# Exploring a minibinder against a Ceratobasidiaceae NAD(P)-binding protein

The target, an NAD(P)-binding protein from Ceratobasidiaceae: MVGVAIVTGAARGIGREIALRLASDGNDVAVNDISSKQAELEQLVEEIKQLGRKSITITGDVSKETEVQAMVQKTVDELGSLDIMVANAGILPAPTPILEISEEDFDRTMGVNCKGVLYCYRAAATQMIKQGWGGRIIGASSMAGLHANPTFATYCASKFVVRAITQTAALEWGQYNITVNAYAPGFAR

The starting binder, 63 residues long: GADYTVVRSYVKYDEENDYYYAEYEFLVDGKVLVMESWHPAGTDESKLSYDDPAIRAVIESYN

Predicted complex (target, then binder):
């Protein structure tokens, strides 16, 4: 069965590898990252096309809900549906003792890692409910979302929130044949 | 595809709140990856495992 996936934060790292694996499994894939990564996204799209699948680039900031809504809409318009959402985009702030955390860094981290995941989940589920055949939503937590670490309070907090949102979403959306899961990588690359 | 080993597999039904919690721990190329799932009661049994193709794509992409 041909599905359609979105992978956010797809220009490099695990997001890039997830996009390639979903394509080799037979899905068409929309790949997202911030605009400064356009060239990397174009290279990824060409690799996916060489696997025999359709792919598009979508630059956008996941911390802005209107951009996430537009990303889902463009994916549906160009690839036909949305079946898999991988909300992988995230940032890791520099190690900072709690007494020194700036409001600006805190807000930026929460914007991407928390709001970005919430927005991707919400936009994907809205579309999947309209489609009526369910779907799969997967979010990026971290071992830092399971265990706190010195100097990473902001990051840890953001990843604990991902777990909370994932649990709530999974319980609310199971009735629509939508599963919501989180993965927690251990060691940063 | 990375090779992986399942280190821990844990599924619990919460009788009071009527849902399943699942936690799977993997070693993928020597690195730890945890997958967590929550499922309401009545969820199809196949969804209580990491065999879902989308979940496997994440596990096997971790490097």
């Amino acid at each position: 069965m041909v599905g359609v996936a979105i992978v956010t934060g797809a220009a490099r790292g695990i997001g890039r590898e997830i996009a390639l694996r979903l394509a080799s499994d037979g899905n068409d894939v929309a790949v997202n990252d911030i605009s400064s990564k356009q060239a990397e996204l174009e290279q990824l799209v060409e690799e996916i096309k060489q696997l025999g699948r359709k792919s598009i680039t979508i630059t956008g900031d996941v911390s802005k809900e209107t951009e996430v809504q537009a990303m889902v809409q463009k994916t549906v318009d160009e690839l036909g549906s949305l079946d898999i959402m991988v909300a992988n985009a995230g940032i890791l702030p520099a190690p900072t003792p709690i007494l020194e955390i700036s409001e600006e860094d805190f807000d930026r981290t929460m914007g991407v890692n928390c709001k970005g995941v919430l927005y991707c989940y919400r936009a994907a589920a809205t579309q999947m409910i309209k489609q009526g055949w369910g779907g799969r939503i997967i979010g990026a937590s971290s071992m830092a979302g399971l265990h706190a670490n010195p100097t990473f309070a902001t990051y840890c907090a953001s990843k604990f929130v991902v777990r909370a949102i994932t649990q709530t979403a999974a319980l609310e959306w199971g009735q629509y044949n939508i599963t919501v899961n989180a993965y927690a990588p251990g060691f940063a690359r | 595809g990375a090779d992986y080993t399942v280190v821990r597999s844990y599924v619990k039904y919460d009788e009071e709140n009527d849902y399943y919690y699942a936690e799977y721990e993997f070693l993928v190329d020597g690195k730890v990856l945890v997958m967590e799932s929550w499922h309401p009661a009545g969820t199809d049994e196949s969804k209580l495992s990491y065999d879902d193709p989308a979940i496997r794509a994440v596990i096997e992409s971790y490097n």

The binder's fourth strand pairs with a target strand through backbone hydrogen bonds to Ala182, Ala184 and Gly186. The binder's helix rests on a hydrophobic target patch that includes Ile18, Ile138 and Tyr183, while the target's Arg21, Arg136 and Arg163 form salt bridges with acidic binder residues. Nothing here is measured: all structures and outcomes are computed predictions.

## 1. S9E/V32E/M35I

Suppose S9E/V32E/M35I were present. Would predicted binding be poorer? No, about as good as before, so the starting design remains the current lead. Binder Val32 bonds to target Gly186 through its backbone, binder Met35 touches target Tyr183, and binder Ser9 has no steady contact. The candidate's pose is uncertain, leaving its new contacts unknown.

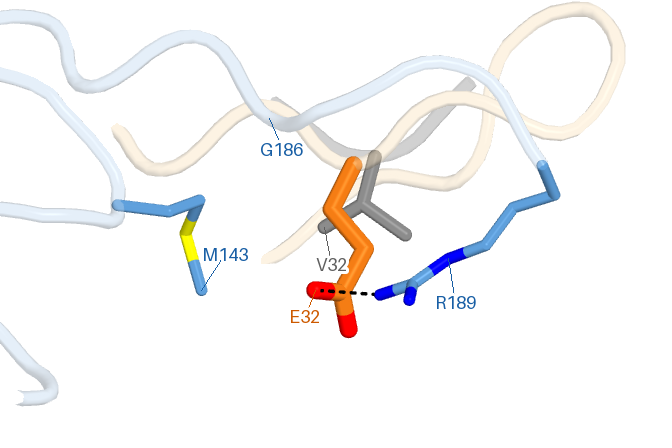
V32E, with the old side chain gray, the new one orange, and target Met143, Gly186 and Arg189 blue. Each close-up shows one of several predicted models, with close polar atoms joined by dashes; the text follows the consensus of the predictions, so the two can differ.

## 2. E36Q/H39Y/V58G

How does E36Q/H39Y/V58G stack up against the current lead on predicted binding? Behind it. Glutamine lacks the charge that pairs binder Glu36 with target Arg163, and glycine removes the side chain that binder Val58 sets into the hydrophobic patch. Either loss could matter, though no reliable pose confirms it.

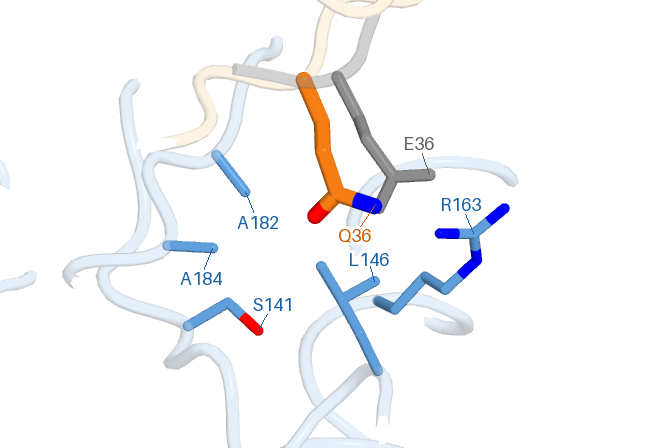
E36Q beside target Leu146, Arg163 and Ala182.

## 3. V34I/S61E/Y62V

What's the predicted effect of V34I/S61E/Y62V on binding? Negative. Binder Ser61 and Tyr62 hydrogen-bond to the target backbone at Glu17 and Gly186, and both replacements lack a hydroxyl. The new glutamate may also repel target Glu17, but the candidate's placement is unclear.

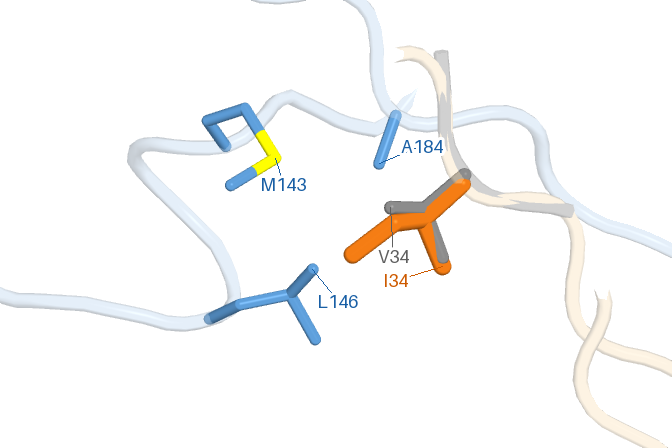
V34I beside target Met143, Leu146 and Ala184.

## 4. S37N/I55L/S61N

Should I expect S37N/I55L/S61N to leave binding intact, or change it? Change it for the worse, by prediction. Binder Ser37 and Ile55 both meet target Asn181, while binder Ser61 nestles against target Glu17 and Ile18. Asparagine may be too large for the serine sites, although the new pose is unresolved.

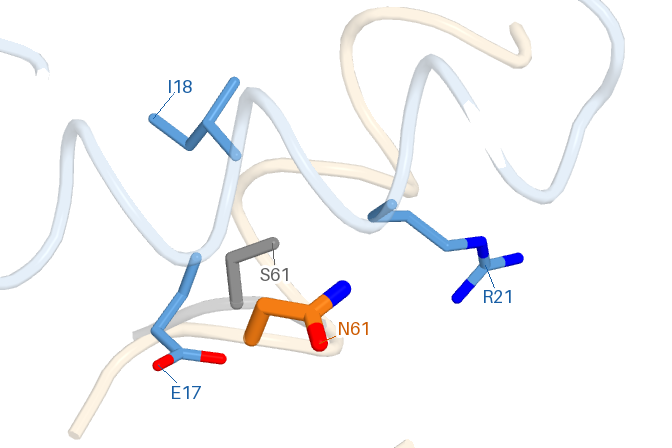
S61N beside target Glu17, Ile18 and Arg21.

## 5. E36S/K47R/S61N

Suppose the binder carried E36S/K47R/S61N. Would it be a poorer binder? Yes, it is predicted to be. Serine cannot keep the salt bridge to target Arg163, arginine retains a positive charge where binder Lys47 approaches target Arg136, and binder Ser61 is again enlarged. Without a dependable pose, these remain only possible causes.

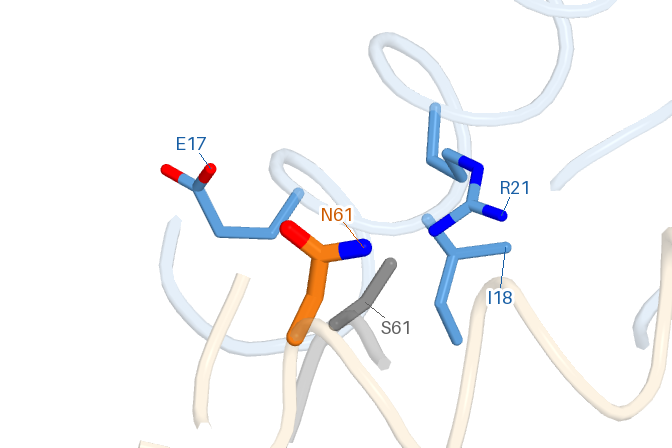
S61N with target Glu17, Ile18 and Arg21.

## 6. S37H/H39L/R56G

How does S37H/H39L/R56G compare with the current lead on modelled binding? It falls behind, and its pose is uncertain. Removing binder Arg56 should ease repulsion from target Arg21, but glycine tends to destabilize helices. Histidine may also crowd the spot where binder Ser37 bonds to target Asn181.

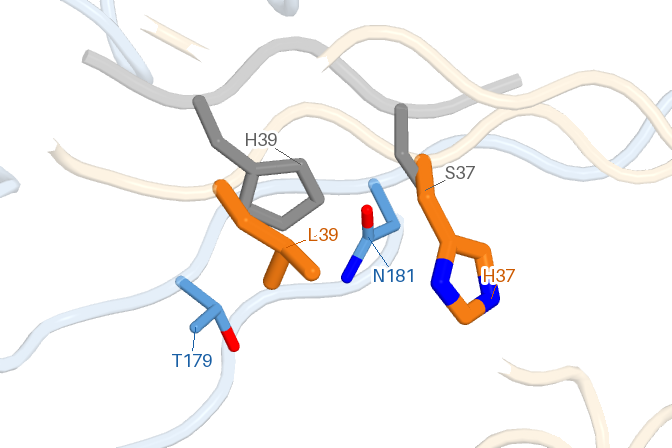
S37H/H39L near target Thr179 and Asn181.

## 7. V32E/M35I/E60D

What does V32E/M35I/E60D do to predicted binding? Improves it, and this candidate becomes the current lead. Binder Glu32, Ile35 and Asp60 keep their predecessors' contacts with the target: the Gly186 backbone bond, Tyr183 packing and Arg21 salt bridge. Among shifts elsewhere, binder Asp52 gains a hydrogen bond to target Thr179, while binder Leu33 leaves target Tyr183. Comparison with candidate 1 suggests that E60D helps, but the absence of S9E could also matter.

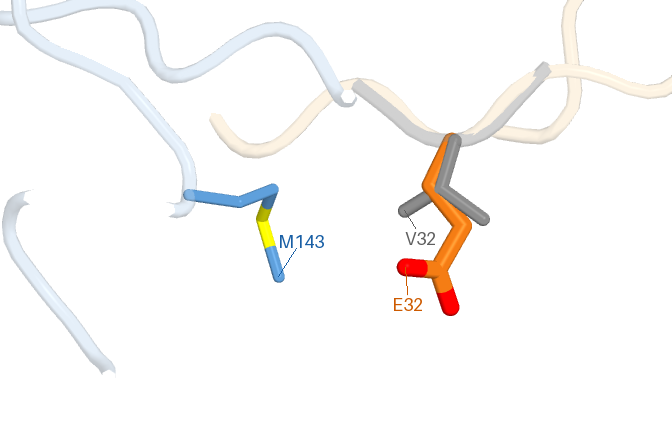
V32E beside target Met143.

## 8. Y10E/D18R/D51N

Should I expect Y10E/D18R/D51N to preserve binding, or alter it? Alter it, with a predicted decline. None of these binder positions steadily touches the target in the current lead, and the candidate has no trustworthy pose, so contacts do not explain the result.

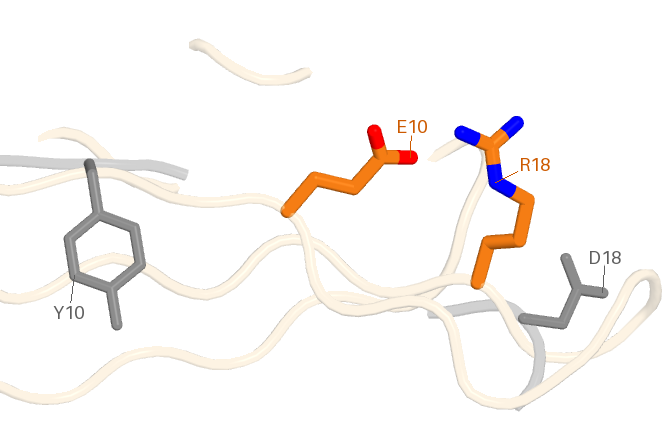
Y10E/D18R laid onto the earlier design's pose, with no target residue close enough to draw.

## 9. K47P/D60E/N63D

Suppose K47P/D60E/N63D were introduced. Would predicted binding suffer? Yes, severely. Binder Lys47 hydrogen-bonds to target Asn177, and proline could break that bond and reshape the loop. D60E restores the longer acid opposite target Arg21. The pose is too uncertain to say which contacts survive.

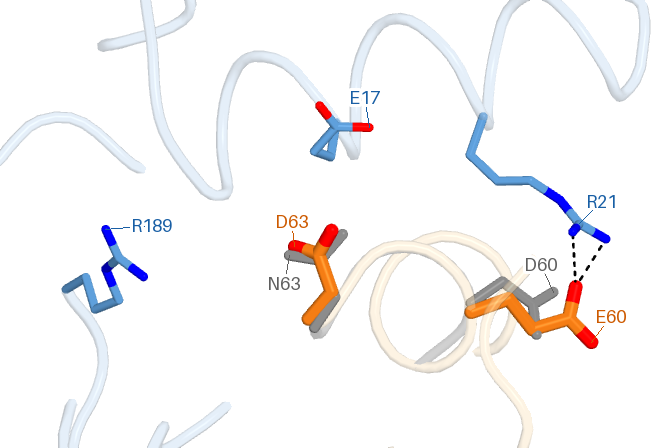
D60E/N63D near target Glu17, Arg21 and Arg189.

## 10. Y10E/I35M/D60E

How does Y10E/I35M/D60E stack up against the current lead on computed binding? Behind it. Binder Met35 adds target Ala182 to its Tyr183 contact, binder Glu60 keeps the salt bridge to target Arg21, and binder Glu10 has no steady partner. Elsewhere, binder Glu23 gains a salt bridge to target Arg163, while binder Asp52 loses its bond to target Thr179. These mixed shifts offer no clear explanation.

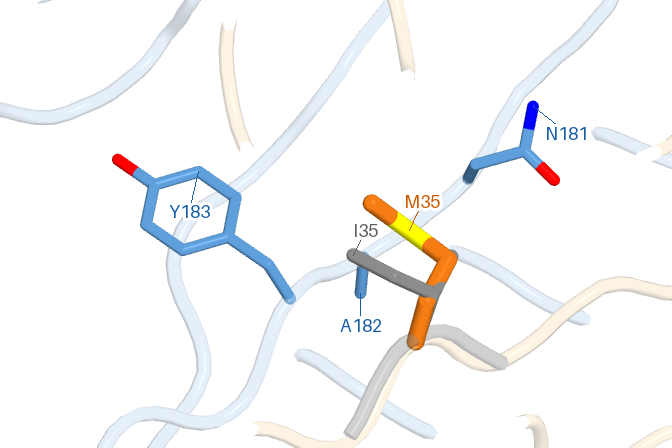
I35M beside target Asn181, Ala182 and Tyr183.

## 11. V34W/E36Y/A57S

What's the predicted effect of V34W/E36Y/A57S on binding, in brief? Strongly negative. Binder Val34 and Glu36 pair their backbones with target Ala184 and Ala182. Large rings may disrupt that pairing, and tyrosine forfeits the salt bridge to target Arg163, though the new arrangement cannot be reliably modelled.

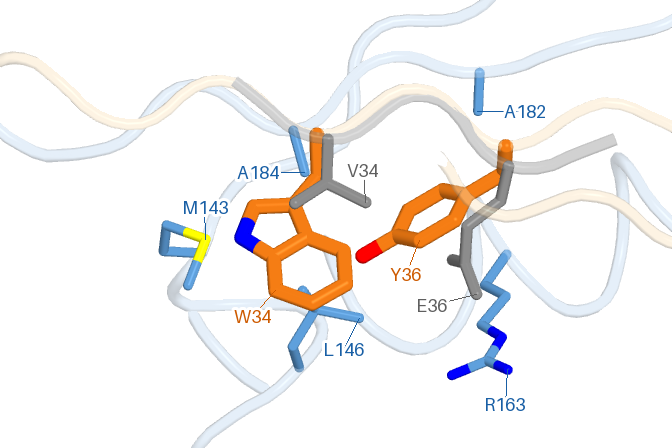
V34W/E36Y near target Met143, Leu146 and Arg163.

## 12. P40H/D60W/S61E

Should I expect P40H/D60W/S61E to leave binding intact, or change it? Change it, with a steep predicted drop and no settled pose. Tryptophan cannot replace binder Asp60's salt bridge to target Arg21, and binder Glu61 would bring a like charge toward target Glu17. Histidine may also disturb binder Pro40's fit against target Leu171 and Gly174.

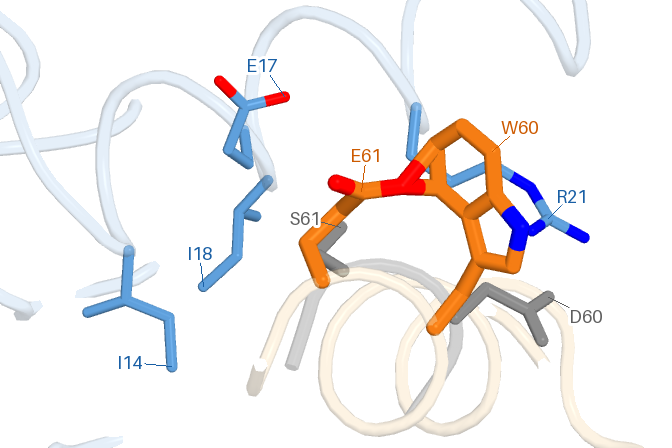
D60W/S61E near target Ile14, Glu17, Ile18 and Arg21.

## 13. W38T/H39F/D51N

Suppose W38T/H39F/D51N were present. Would this be a poorer binder? No, it is predicted to be a better one, and it becomes the current lead. Binder Trp38 lies against target Thr166 and Gln167, whereas the smaller Thr38 meets target Ala170 and Leu171. Threonine's branched side chain also suits a strand, which may help. Binder Phe39 and Asn51 make no steady target contacts, but either could contribute indirectly.

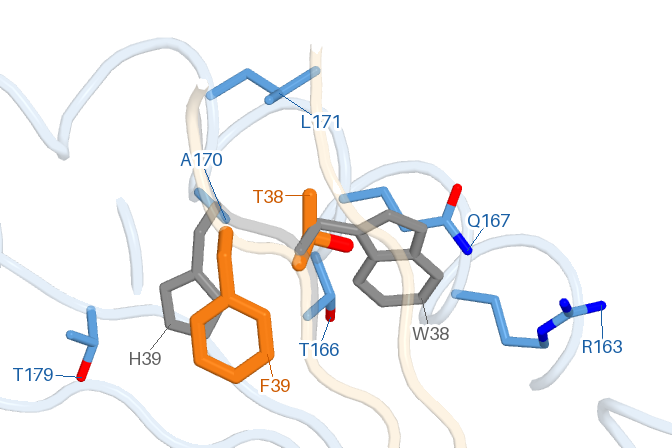
W38T/H39F near target Thr166, Gln167, Ala170 and Leu171.

## 14. Y21E/A54Y/Y62L

Where does Y21E/A54Y/Y62L stand against the current lead on predicted binding? Far behind it. Binder Ala54 fits against target Ile84 and Arg136, where tyrosine may lack room. The other changes remove binder tyrosines that hydrogen-bond to target Arg163 and Gly186. With the pose in doubt, these explanations are tentative.

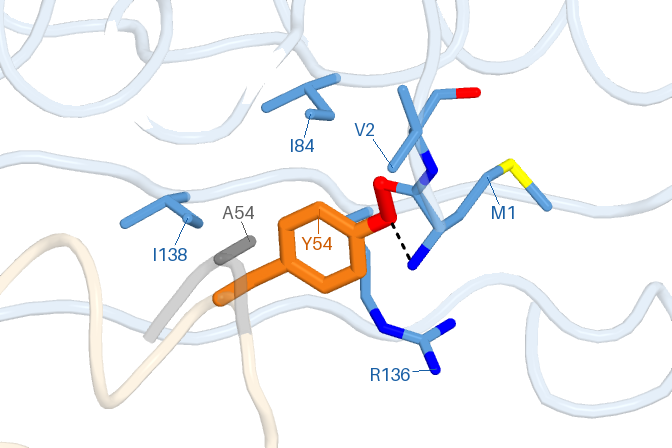
A54Y beside target Ile84, Arg136 and Ile138.

## 15. T38W/D60E/S61G

What's the effect of T38W/D60E/S61G on modelled binding, in short? Very negative. Binder Trp38 returns to target Thr166 and Gln167 and also touches Arg163, while binder Glu60 still pairs with target Arg21. Binder Gly61 loses serine's hydrogen bond to target Glu17 and only grazes that helix. This loss plausibly hurts, but the two reversions may share the blame.

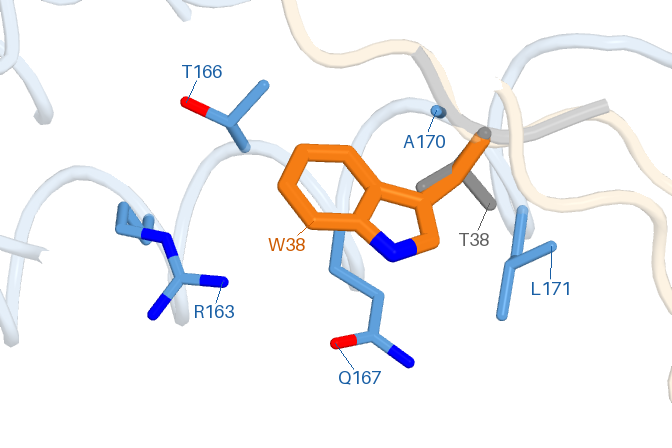
T38W beside target Arg163, Thr166, Gln167, Ala170 and Leu171.

## 16. Y19N/K31E/V58A

Should I expect binding to hold steady with Y19N/K31E/V58A, or to shift? To shift, much for the worse in the prediction. Binder Tyr19 covers target Leu171, and binder Val58 fills the hydrophobic patch. Shrinking both may outweigh any relief from removing binder Lys31's positive charge near target Arg189, though the candidate cannot be placed with confidence.

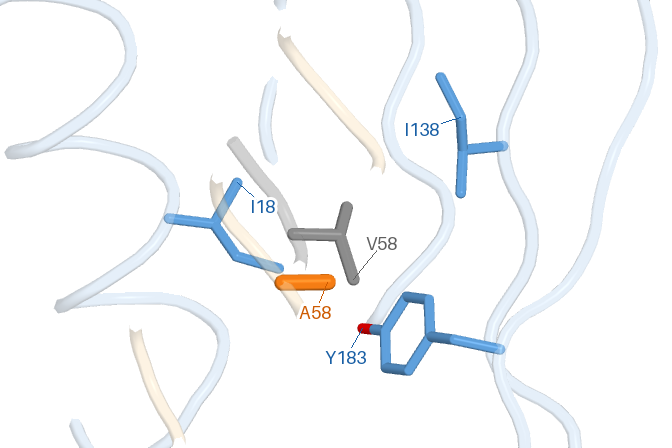
V58A beside target Ile18, Ile138 and Tyr183.

## 17. Y21I/E23P/V34I

Suppose the binder had Y21I/E23P/V34I. Would predicted binding be poorer? Yes, much poorer. Isoleucine lacks the hydroxyl of binder Tyr21, which bonds to target Arg163, and proline may distort the binder's third strand. V34I adds bulk where the binder meets target Met143 and Leu146. No clear pose is available to check these inferences.

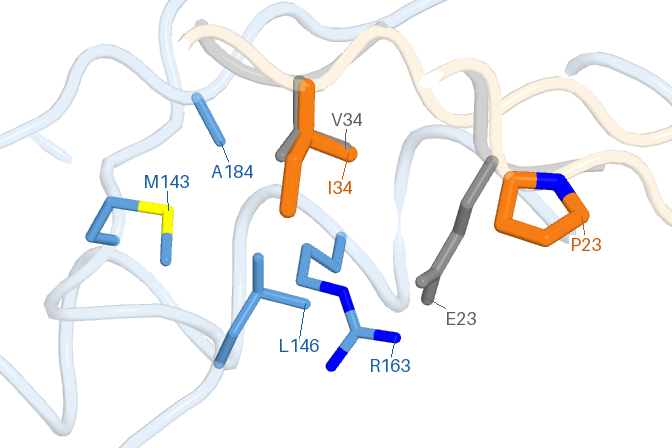
E23P/V34I near target Met143, Leu146, Arg163 and Ala184.

## 18. Y10E/Y24F/S49T

How does Y10E/Y24F/S49T stack up against the current lead on predicted binding? Ahead of it, so these changes are kept. None of the three positions steadily touches the target before or after. Binder Pro40 regains target Leu171, while binder Tyr21 and Leu33 lose their packing against target Gln167 and Tyr183. The contacts leave the gain unexplained.

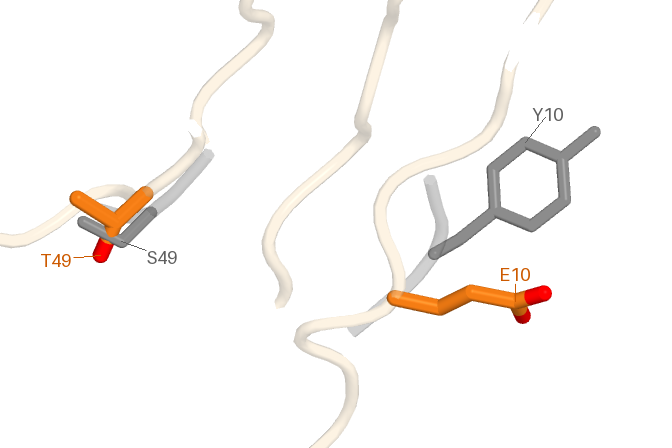
Y10E/S49T, with no target residue close enough to draw.

## What does this target want from a binder?

The best design overall is candidate 18: GADYTVVRSEVKYDEENDYYYAEFEFLVDGKELVIESTFPAGTDESKLTYNDPAIRAVIDSYN

It carries Y10E/Y24F/V32E/M35I/W38T/H39F/S49T/D51N/E60D and is predicted to bind far better than the starting design.

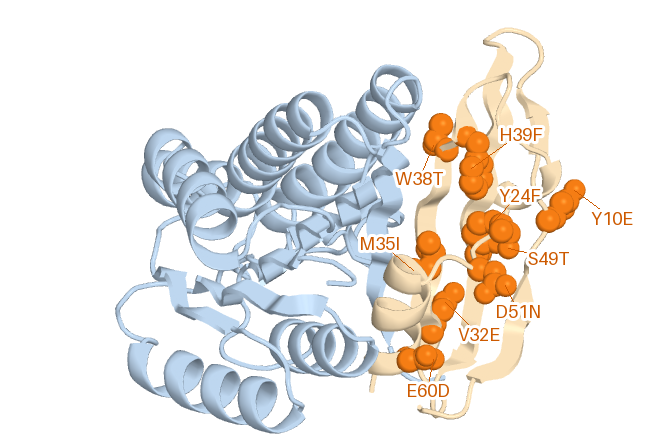
The final complex, with the target pale blue, the binder pale orange and side chains that differ from the start as orange spheres.

Every candidate combines changes, so preferences at single positions are inferences. The predictions favor a binder strand whose positions 32, 34 and 36 pair with the backbone of target Gly186, Ala184 and Ala182. Modest side chains suit much of this strand: binder Val34 against target Met143, binder Ile35 against target Tyr183, binder Ser37 bonded to target Asn181, and binder Thr38 against target Gln167, Ala170 and Leu171. Binder Tyr19 and Pro40 also cover that leucine.

They favor acids opposite the target's arginines: binder Glu23 and Glu36 for Arg163, Asp52 for Arg136, and Asp60 for Arg21. Glutamate at binder position 60 makes the same salt bridge, yet every candidate restoring it fares worse.

Along the binder's helix, they favor small Ala54 and Ala57, hydrophobic Val58 in the target's Ile18, Ile138 and Tyr183 patch, and compact Ser61 bonded to the backbone of target Glu17. Just beyond, binder Tyr62 supplies a ring against target Ile14 and Pro185 and a hydrogen bond to target Gly186.

The predictions disfavor candidates that enlarge binder Val34, Ser37 or Ala54, neutralize Glu36, shrink Val58, replace Ser61 or Tyr62, put glycine in the helix, or put proline at position 23 or 47.